Changes to a minibinder against an MmcQ/YjbR family protein

The target is an MmcQ/YjbR family DNA-binding protein from Alphaproteobacteria, or possibly one domain of it. Its site combines aromatic-rich loops with neighboring strands.

Target sequence: MWLRQQDHPSYSAAMSRQIVNAICRTFPGAEVSDPWGGGHDAWKVGGKMFACIGSTMPGVSVKTDSVETAQMLIDAGVGVRAPYFHRSWVNLPWSTSKDELRYRLAASYRLVRSGLTKTAQARLDPFE

Starting minibinder, 64 residues: MLTAREVFEILESNPDFLKNFKKILKELVKKGLISKKTAEIFEDIYDNFRPDSFSEIFRKFFKR

Predicted starting complex, target first:
């Protein structure tokens, strides 16, 4: 009985997924695919991934600027370790507020975009 | 056309597998054994995931 205490109210996983996809769709040049056939939404800019929704783990995984930043976010309870990803990634659970989701998705997008070649960046519409 | 499992087996069988990962994928595309899209999928895994997770990723996400 003790091991099954899980009654927290939550948004529908489908609703949270729609919110994330709506945010990502606003980013210049962002494209979504299911690269591994597993029901994922993998968001990319310039062919490089900045967010991933997986069918097996609730939430959205995003890149942070360092292993240290990712660890700080995990220690603060903002996210959890993103399984299989490089340790600079964190998974944001579906309990994450829309404002926090938008902030973390935009931060990941900016990070990945800034690592593209100058030519690739120049082809994208401006992003604040 | 090679299956995802066959591609991973080729990659794993190479000495310096991690160093030669993208080179091998380019050669398989050049030989017509995989598509450019398939190579991009494997490059995504190489770029974003830890190498010690690759076997589980391929087993879990590429069921055939």
């Amino acid at each position: 009985m003790w091991l099954r205490q899980q009654d927290h109210p939550s948004y529908s996983a489908a609703m949270s997924r729609q919110i994330v996809n709506a945010i990502c769709r606003t980013f210049p040049g962002a494209e979504v695919s299911d690269p591994w056939g597993g029901g994922h939404d993998a968001w990319k800019v310039g062919g490089k991934m900045f967010a991933c929704i997986g069918s097996t783990m609730p939430g959205v995984s995003v890149k942070t600027d360092s292993v240290e930043t990712a660890q700080m976010l995990i220690d603060a309870g903002v996210g959890v370790r993103a399984p299989y990803f490089h340790r600079s990634w964190v998974n944001l659970p579906w309990s994450t507020s829309k404002d926090e989701l938008r902030y973390r998705l935009a931060a990941s997008y900016r990070l990945v975009r800034s690592g593209l070649t100058k030519t690739a960046q120049a082809r994208l519409d401006p992003f604040e | 056309m090679l299956t995802a499992r066959e591609v991973f087996e080729i990659l794993e069988s190479n000495p310096d597998f991690l160093k030669n990962f993208k080179k091998i994928l380019k050669e398989l595309v050049k030989k017509g054994l995989i598509s450019k899209k398939t190579a991009e999928i494997f490059e995504d895994i190489y770029d974003n995931f830890r190498p010690d997770s690759f076997s589980e990723i391929f087993r879990k996400f590429f069921k055939r």

One target loop presents P35, W36, G37 and H40, another S55 and T56, and another Y84, F85, H86 and R87. The strands add K44, K48, M49, C52 and W89. The binder meets them mainly through helices 3 and 4 and the loop after each. None of these binders has been made or assayed, so every structure and outcome is a prediction. Each design alters the running best, and its changes carry forward only if it takes over.

Design 1 makes D44T in helix 3 and F49M in the following loop. Binder D44 forms a salt bridge with target K44, and F49 rests against target W36, Y84 and F85. Predicted binding is stronger, and this becomes the running best. The threonine hydrogen-bonds to target K44 and packs against it and target M49. The methionine keeps the aromatic contacts and adds a backbone hydrogen bond to target H86. Threonine's methyl group or methionine's flexibility may improve the fit, but their effects cannot be separated.

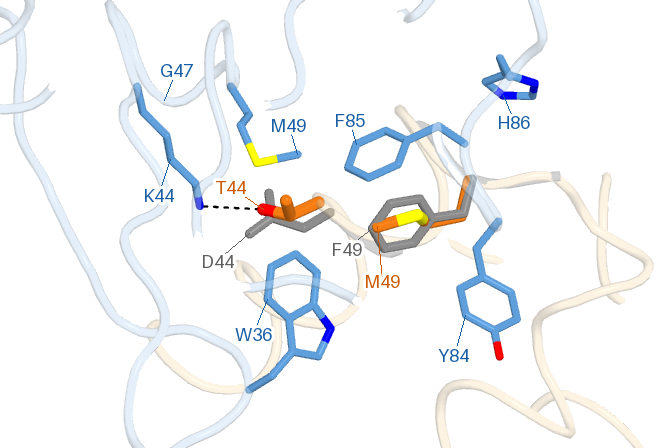
D44T and F49M are shown near target W36, K44, M49, Y84 and F85, with old side chains gray, new ones orange and target residues blue. The close-ups each come from a single predicted structure, whose polar contacts are dashed; the text goes by what most predictions agree on, which may be fewer bonds.

Design 2 makes E56D and I57G in helix 4. Both old residues lie against target Y84, and the glutamate also hydrogen-bonds to it. Computed binding goes down sharply. No reliable bound arrangement emerges, perhaps because glycine and aspartate both favor helices less than the residues they replace.

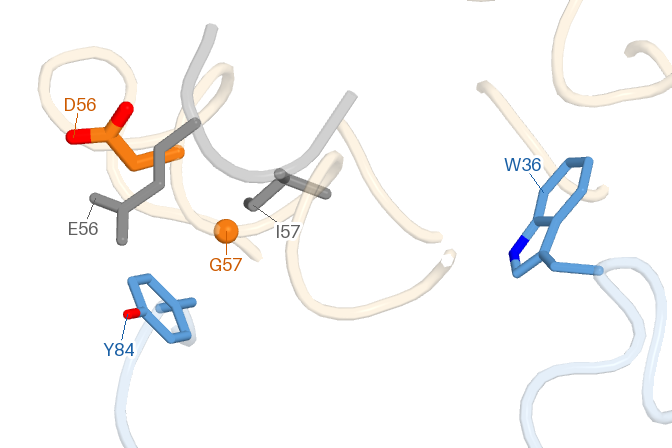
E56D and I57G are shown with target W36 and Y84.

Design 3 pairs T44W with F62I in the binder's tail. The threonine contacts target K44 and M49, and the phenylalanine contacts target W36. This is expected to be a much weaker binder. Its placement is uncertain, though tryptophan may be too bulky for the space threonine fills.

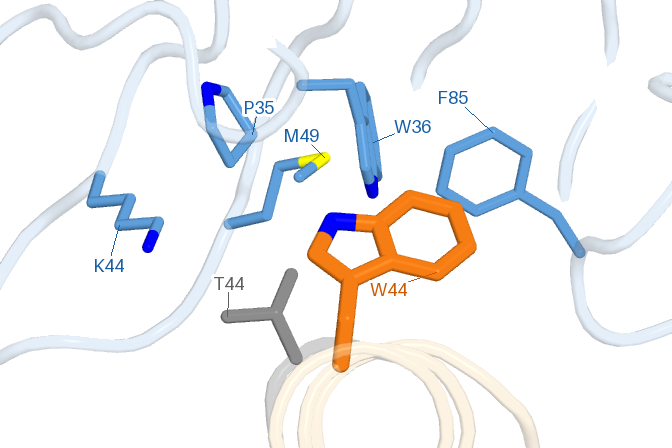
T44W is shown with target P35, W36, K44 and M49.

Design 4 makes I41P, in helix 3, and M49I. Binder I41 touches target P35, while the methionine meets target W36, Y84, F85 and H86. The design is inferior by the score. Proline still touches target P35, and binder E40 gains contacts, but I49 loses target W36 and H86, and binder F62 also leaves W36. Proline may distort the helix, or branched isoleucine may suit the loop poorly.

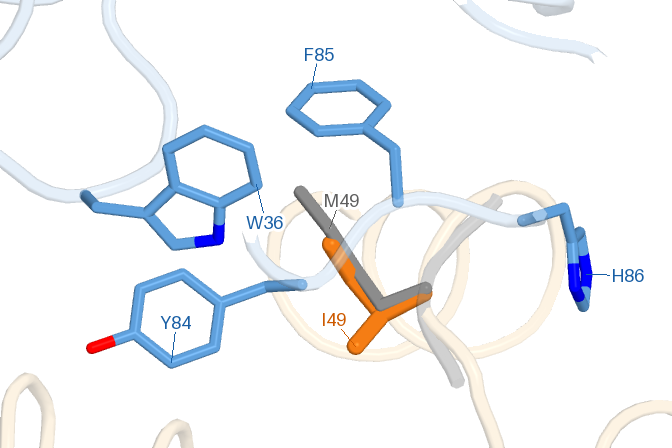
M49I is shown with target W36, Y84, F85 and H86.

Design 5 makes N48Y in helix 3 and F61W in helix 4. The asparagine contacts target M49, F85 and W89 and pairs backbones with H86; the phenylalanine meets target W36, H40 and T56. Predicted binding is about the same, and neither change is kept. Tyrosine adds a hydrogen bond to the backbone of target M49, while tryptophan trades target H40 and T56 for Y84. Binder T44 loses target K44, so gains and losses may cancel.

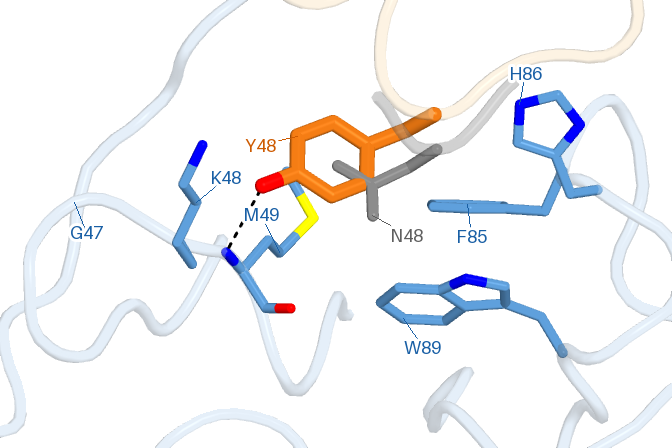
N48Y is shown with target M49, F85, H86 and W89.

Design 6 makes only I41A, where the isoleucine leans on target P35. Computed binding goes up greatly, giving a new running best. Alanine keeps that contact, and its backbone hydrogen-bonds to target W36. Binder T44 now packs against W36 too, binder K63 pairs backbones with it, and binder F61 reaches target Y84. The small, helix-friendly side chain probably lets the binder settle closer to the target's W36 loop.

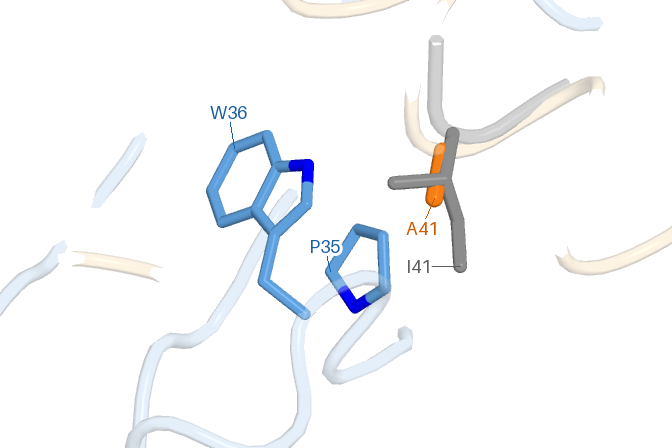
I41A is shown with target P35 and W36.

Design 7 makes Y46N, in helix 3, and M49N. The tyrosine only grazes target H86, while the methionine lies against target W36, Y84 and F85. Predicted binding is far weaker, with no dependable model of the complex. Polar asparagine may be a poor partner for those rings, or the tyrosine may support the binder's own fold.

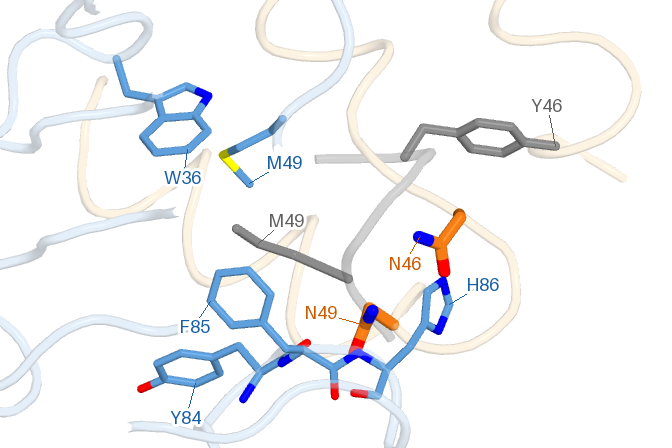
Y46N and M49N are overlaid on the earlier design's pose, near target W36, Y84, F85 and H86.

Design 8 makes T44D and, in the tail, K63Y. The threonine contacts target W36, K44 and M49; the lysine has its backbone bond to target W36 and touches G37. Computed binding goes down. Aspartate restores the salt bridge to target K44, but tyrosine finds no lasting contact, and binder N48 and K60 each lose an interaction. The salt bridge apparently cannot make up for these losses.

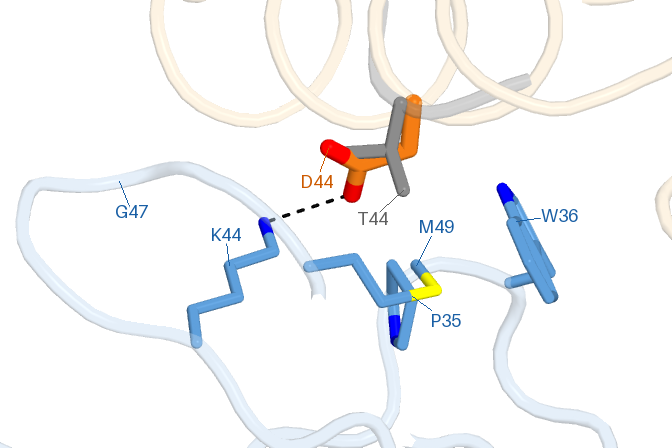
T44D is shown with target W36, K44 and M49.

Design 9 makes I57A and R64Q. The isoleucine rests on target Y84, and the terminal arginine has no consistent partner. The design is superior by the score and becomes the running best. Alanine hardly reaches target Y84, and glutamine stays free. Binder K60 swaps its hydrogen bond to target Y84 for packing against Y84 and T56, and binder F61 gains target F85, although binder M49 loses target W36. Less bulk may let helix 4 reseat, but neither change is tested alone.

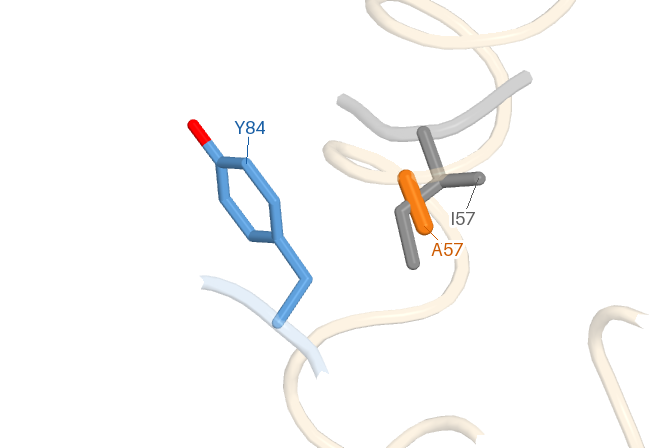
I57A is shown with target Y84.

Design 10 makes E56K and F61L. The glutamate touches target Y84, and the phenylalanine sits among target W36, H40, S55, Y84 and F85. A much weaker binder is expected. Lysine still touches target Y84, but leucine reaches neither Y84 nor F85. Losing a ring that spans the target's loops is a plausible cause, and the charge reversal may contribute.

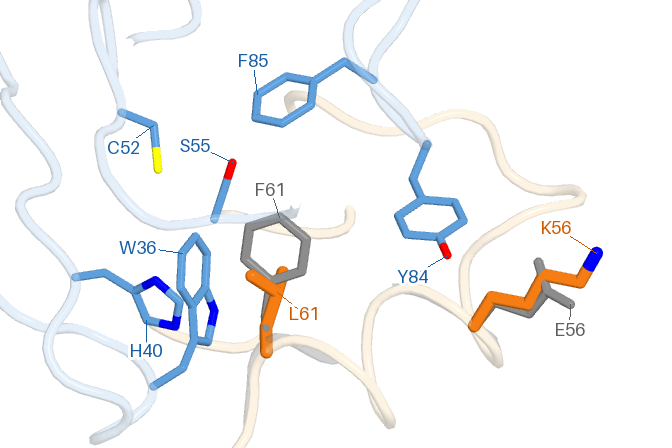
E56K and F61L are shown with target W36, H40, S55, Y84 and F85.

Design 11 makes I45L in helix 3 and R50D in the connecting loop. The isoleucine contacts target W36. The arginine hydrogen-bonds to the backbones of target Y84 and F85 but lies near positively charged R87. Computed binding holds level, so the running best stands. Leucine keeps target W36, while aspartate keeps the Y84 backbone bond and forms a salt bridge with target R81. Losing arginine's packing and its bond to F85 may offset the better charge match.

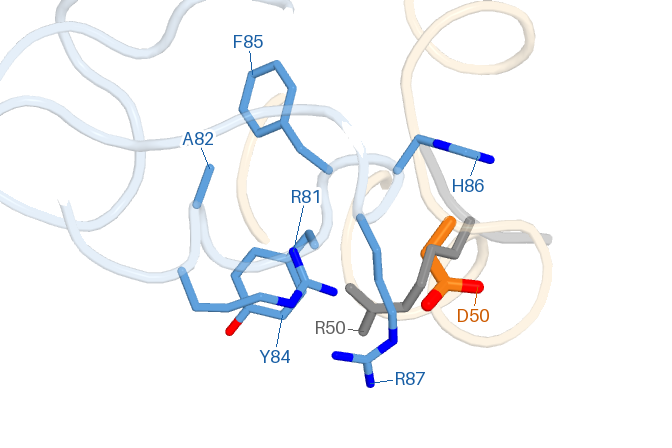
R50D is shown with target R81, Y84, F85 and R87.

Design 12 makes R50E and K60N, replacing that same arginine and the lysine lying against target T56 and Y84. It is roughly equal by the score and is not adopted. Glutamate keeps the backbone bond to target Y84, touches H86 and hydrogen-bonds to the R87 backbone. Asparagine hydrogen-bonds to target Y84 but loses T56. These look like even exchanges.

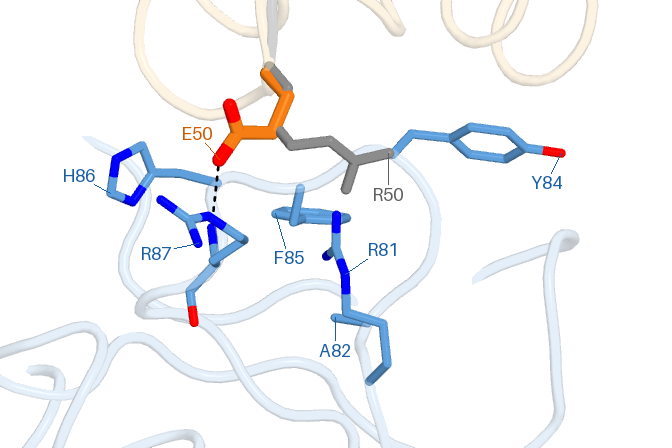
R50E is shown with target Y84, H86 and R87.

Design 13 makes D47F, in helix 3, and A57V. The aspartate forms a salt bridge with target K48, and the alanine just brushes target Y84. Predicted binding is much weaker, and the binder cannot be placed with confidence. Since both isoleucine and alanine are accommodated at binder position 57, the removed negative charge seems a likelier cause than valine.

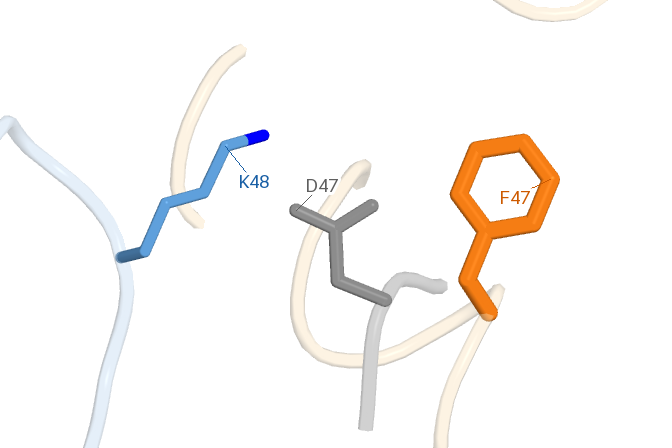
D47F is overlaid on the earlier design's pose, beside target K48.

Design 14 makes E56R and F62D, where the old side chains contact target Y84 and W36, respectively. It is far inferior by the score. Arginine still lies against target Y84, but aspartate scarcely meets W36. A short, charged group probably covers tryptophan poorly, though the charge reversal at binder position 56 may matter too.

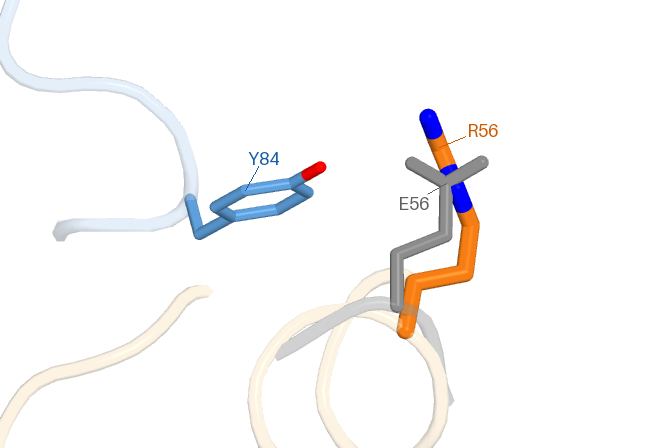
E56R is shown with target Y84.

Design 15 makes D47R and M49F. The aspartate pairs with target K48, and the methionine contacts target Y84 and F85. Computed binding goes down steeply. Phenylalanine keeps both contacts and adds a backbone bond to target H86, but arginine puts a positive charge beside target K48, and binder N48 and F61 lose target F85. Repulsion is a likely cause, possibly along with crowding by the ring.

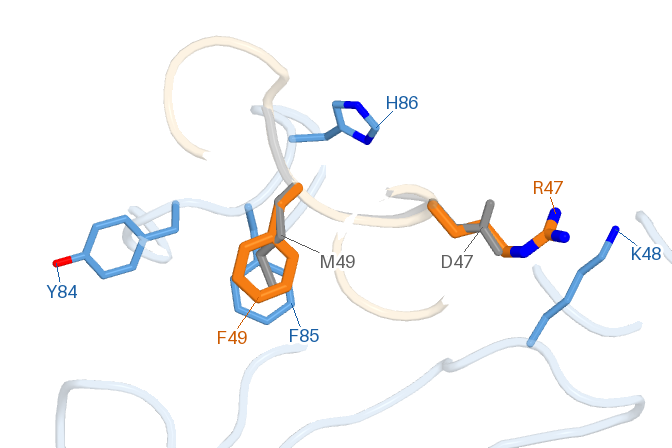
D47R and M49F are shown with target K48, Y84, F85 and H86.

Design 16 makes E56D and K63L. The glutamate touches target Y84, and the lysine holds target W36 and G37. Predicted binding is weaker. Aspartate keeps target Y84, but leucine makes no stable contact, and binder F61 loses target F85. As in design 8, the backbone bond disappears with the lysine, suggesting that this side chain helps position the tail.

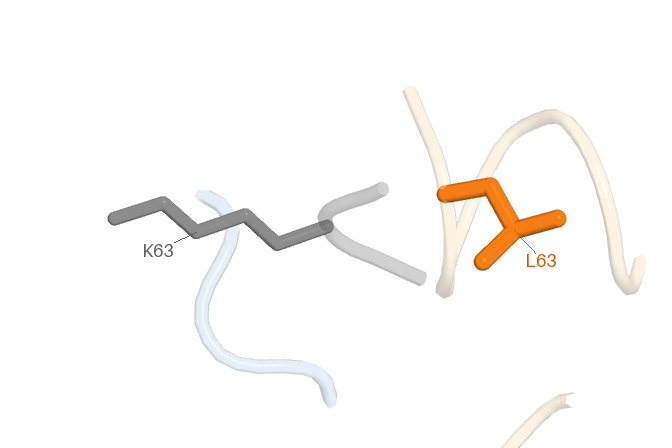
K63L is shown with the old binder overlaid on the new pose and no target residue near enough to draw.

Design 17 makes R50D alone, replacing the arginine that contacts target Y84, F85 and R87. Computed binding is essentially unchanged, and the change is not kept. The salt bridge to target R81 appears again and the Y84 backbone bond persists, while binder N48 loses target F85. The match with design 11 suggests that I45L is also close to neutral.

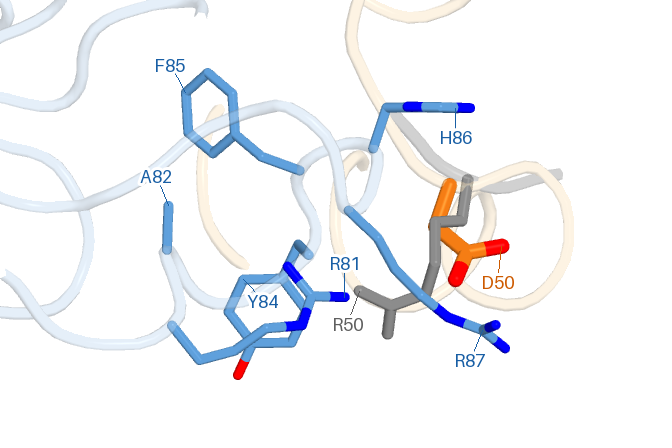
R50D is shown with target R81, Y84, F85 and R87.

Design 18 makes A41F and F61Y. The alanine sits against target P35 and W36, and the phenylalanine among target W36, H40, S55, Y84 and F85. This is expected to be a far weaker binder, and its bound position is unresolved. Bulk at binder position 41 may block the close approach, or the tyrosine hydroxyl may fit poorly between the target's loops.

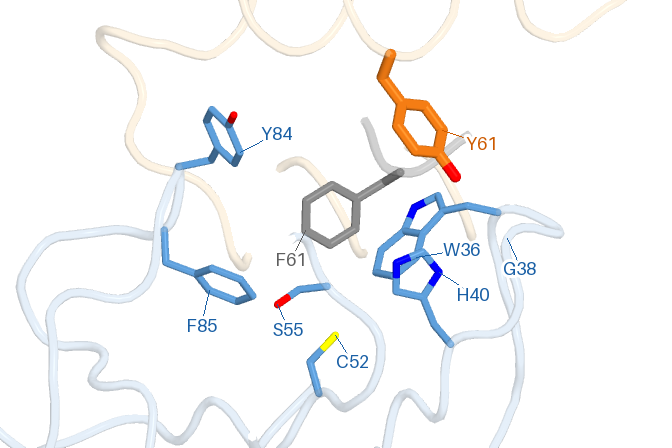
F61Y is overlaid on the earlier design's pose, among target W36, H40, S55, Y84 and F85.

The overall best is design 9, carrying I41A, D44T, F49M, I57A and R64Q. Its predicted binding is far stronger than that of the starting design, and its interface is modelled with confidence.

Final sequence: MLTAREVFEILESNPDFLKNFKKILKELVKKGLISKKTAEAFETIYDNMRPDSFSEAFRKFFKQ

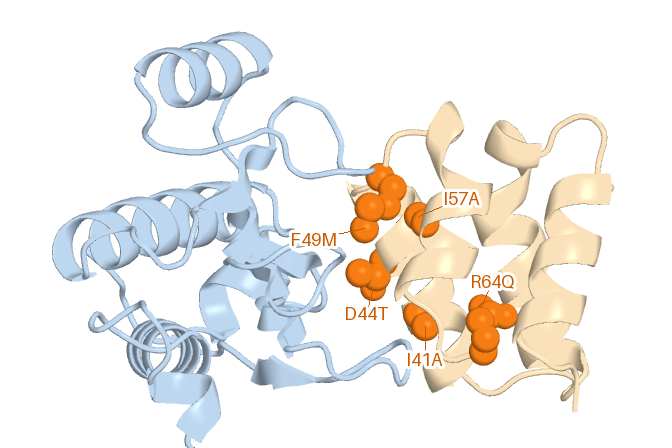
The final complex is shown with the target pale blue, the binder pale orange and side chains that differ from the start as orange spheres.

The predictions favor a binder that fits closely around target W36, Y84 and F85. On the binder, that means nonpolar side chains at 45, 49 and 62, and phenylalanine at 61 to span the loops. Alanine at 41 is the only gain traced to a single change; threonine at 44, methionine at 49 and alanine at 57 are supported only in pairs. Binder D47 supplies a negative charge for target K48, while binder N48, R50 and K63 pair backbones with target H86, Y84 and W36, respectively. Binder position 50 accepts either charge.

The predictions argue against large aromatics at binder positions 41 and 44, proline or glycine within the contact helices, short polar groups at 49 and 62, and replacing D47, E56 or K63. Each of these cautions comes from paired changes, so the share of any one change remains an inference.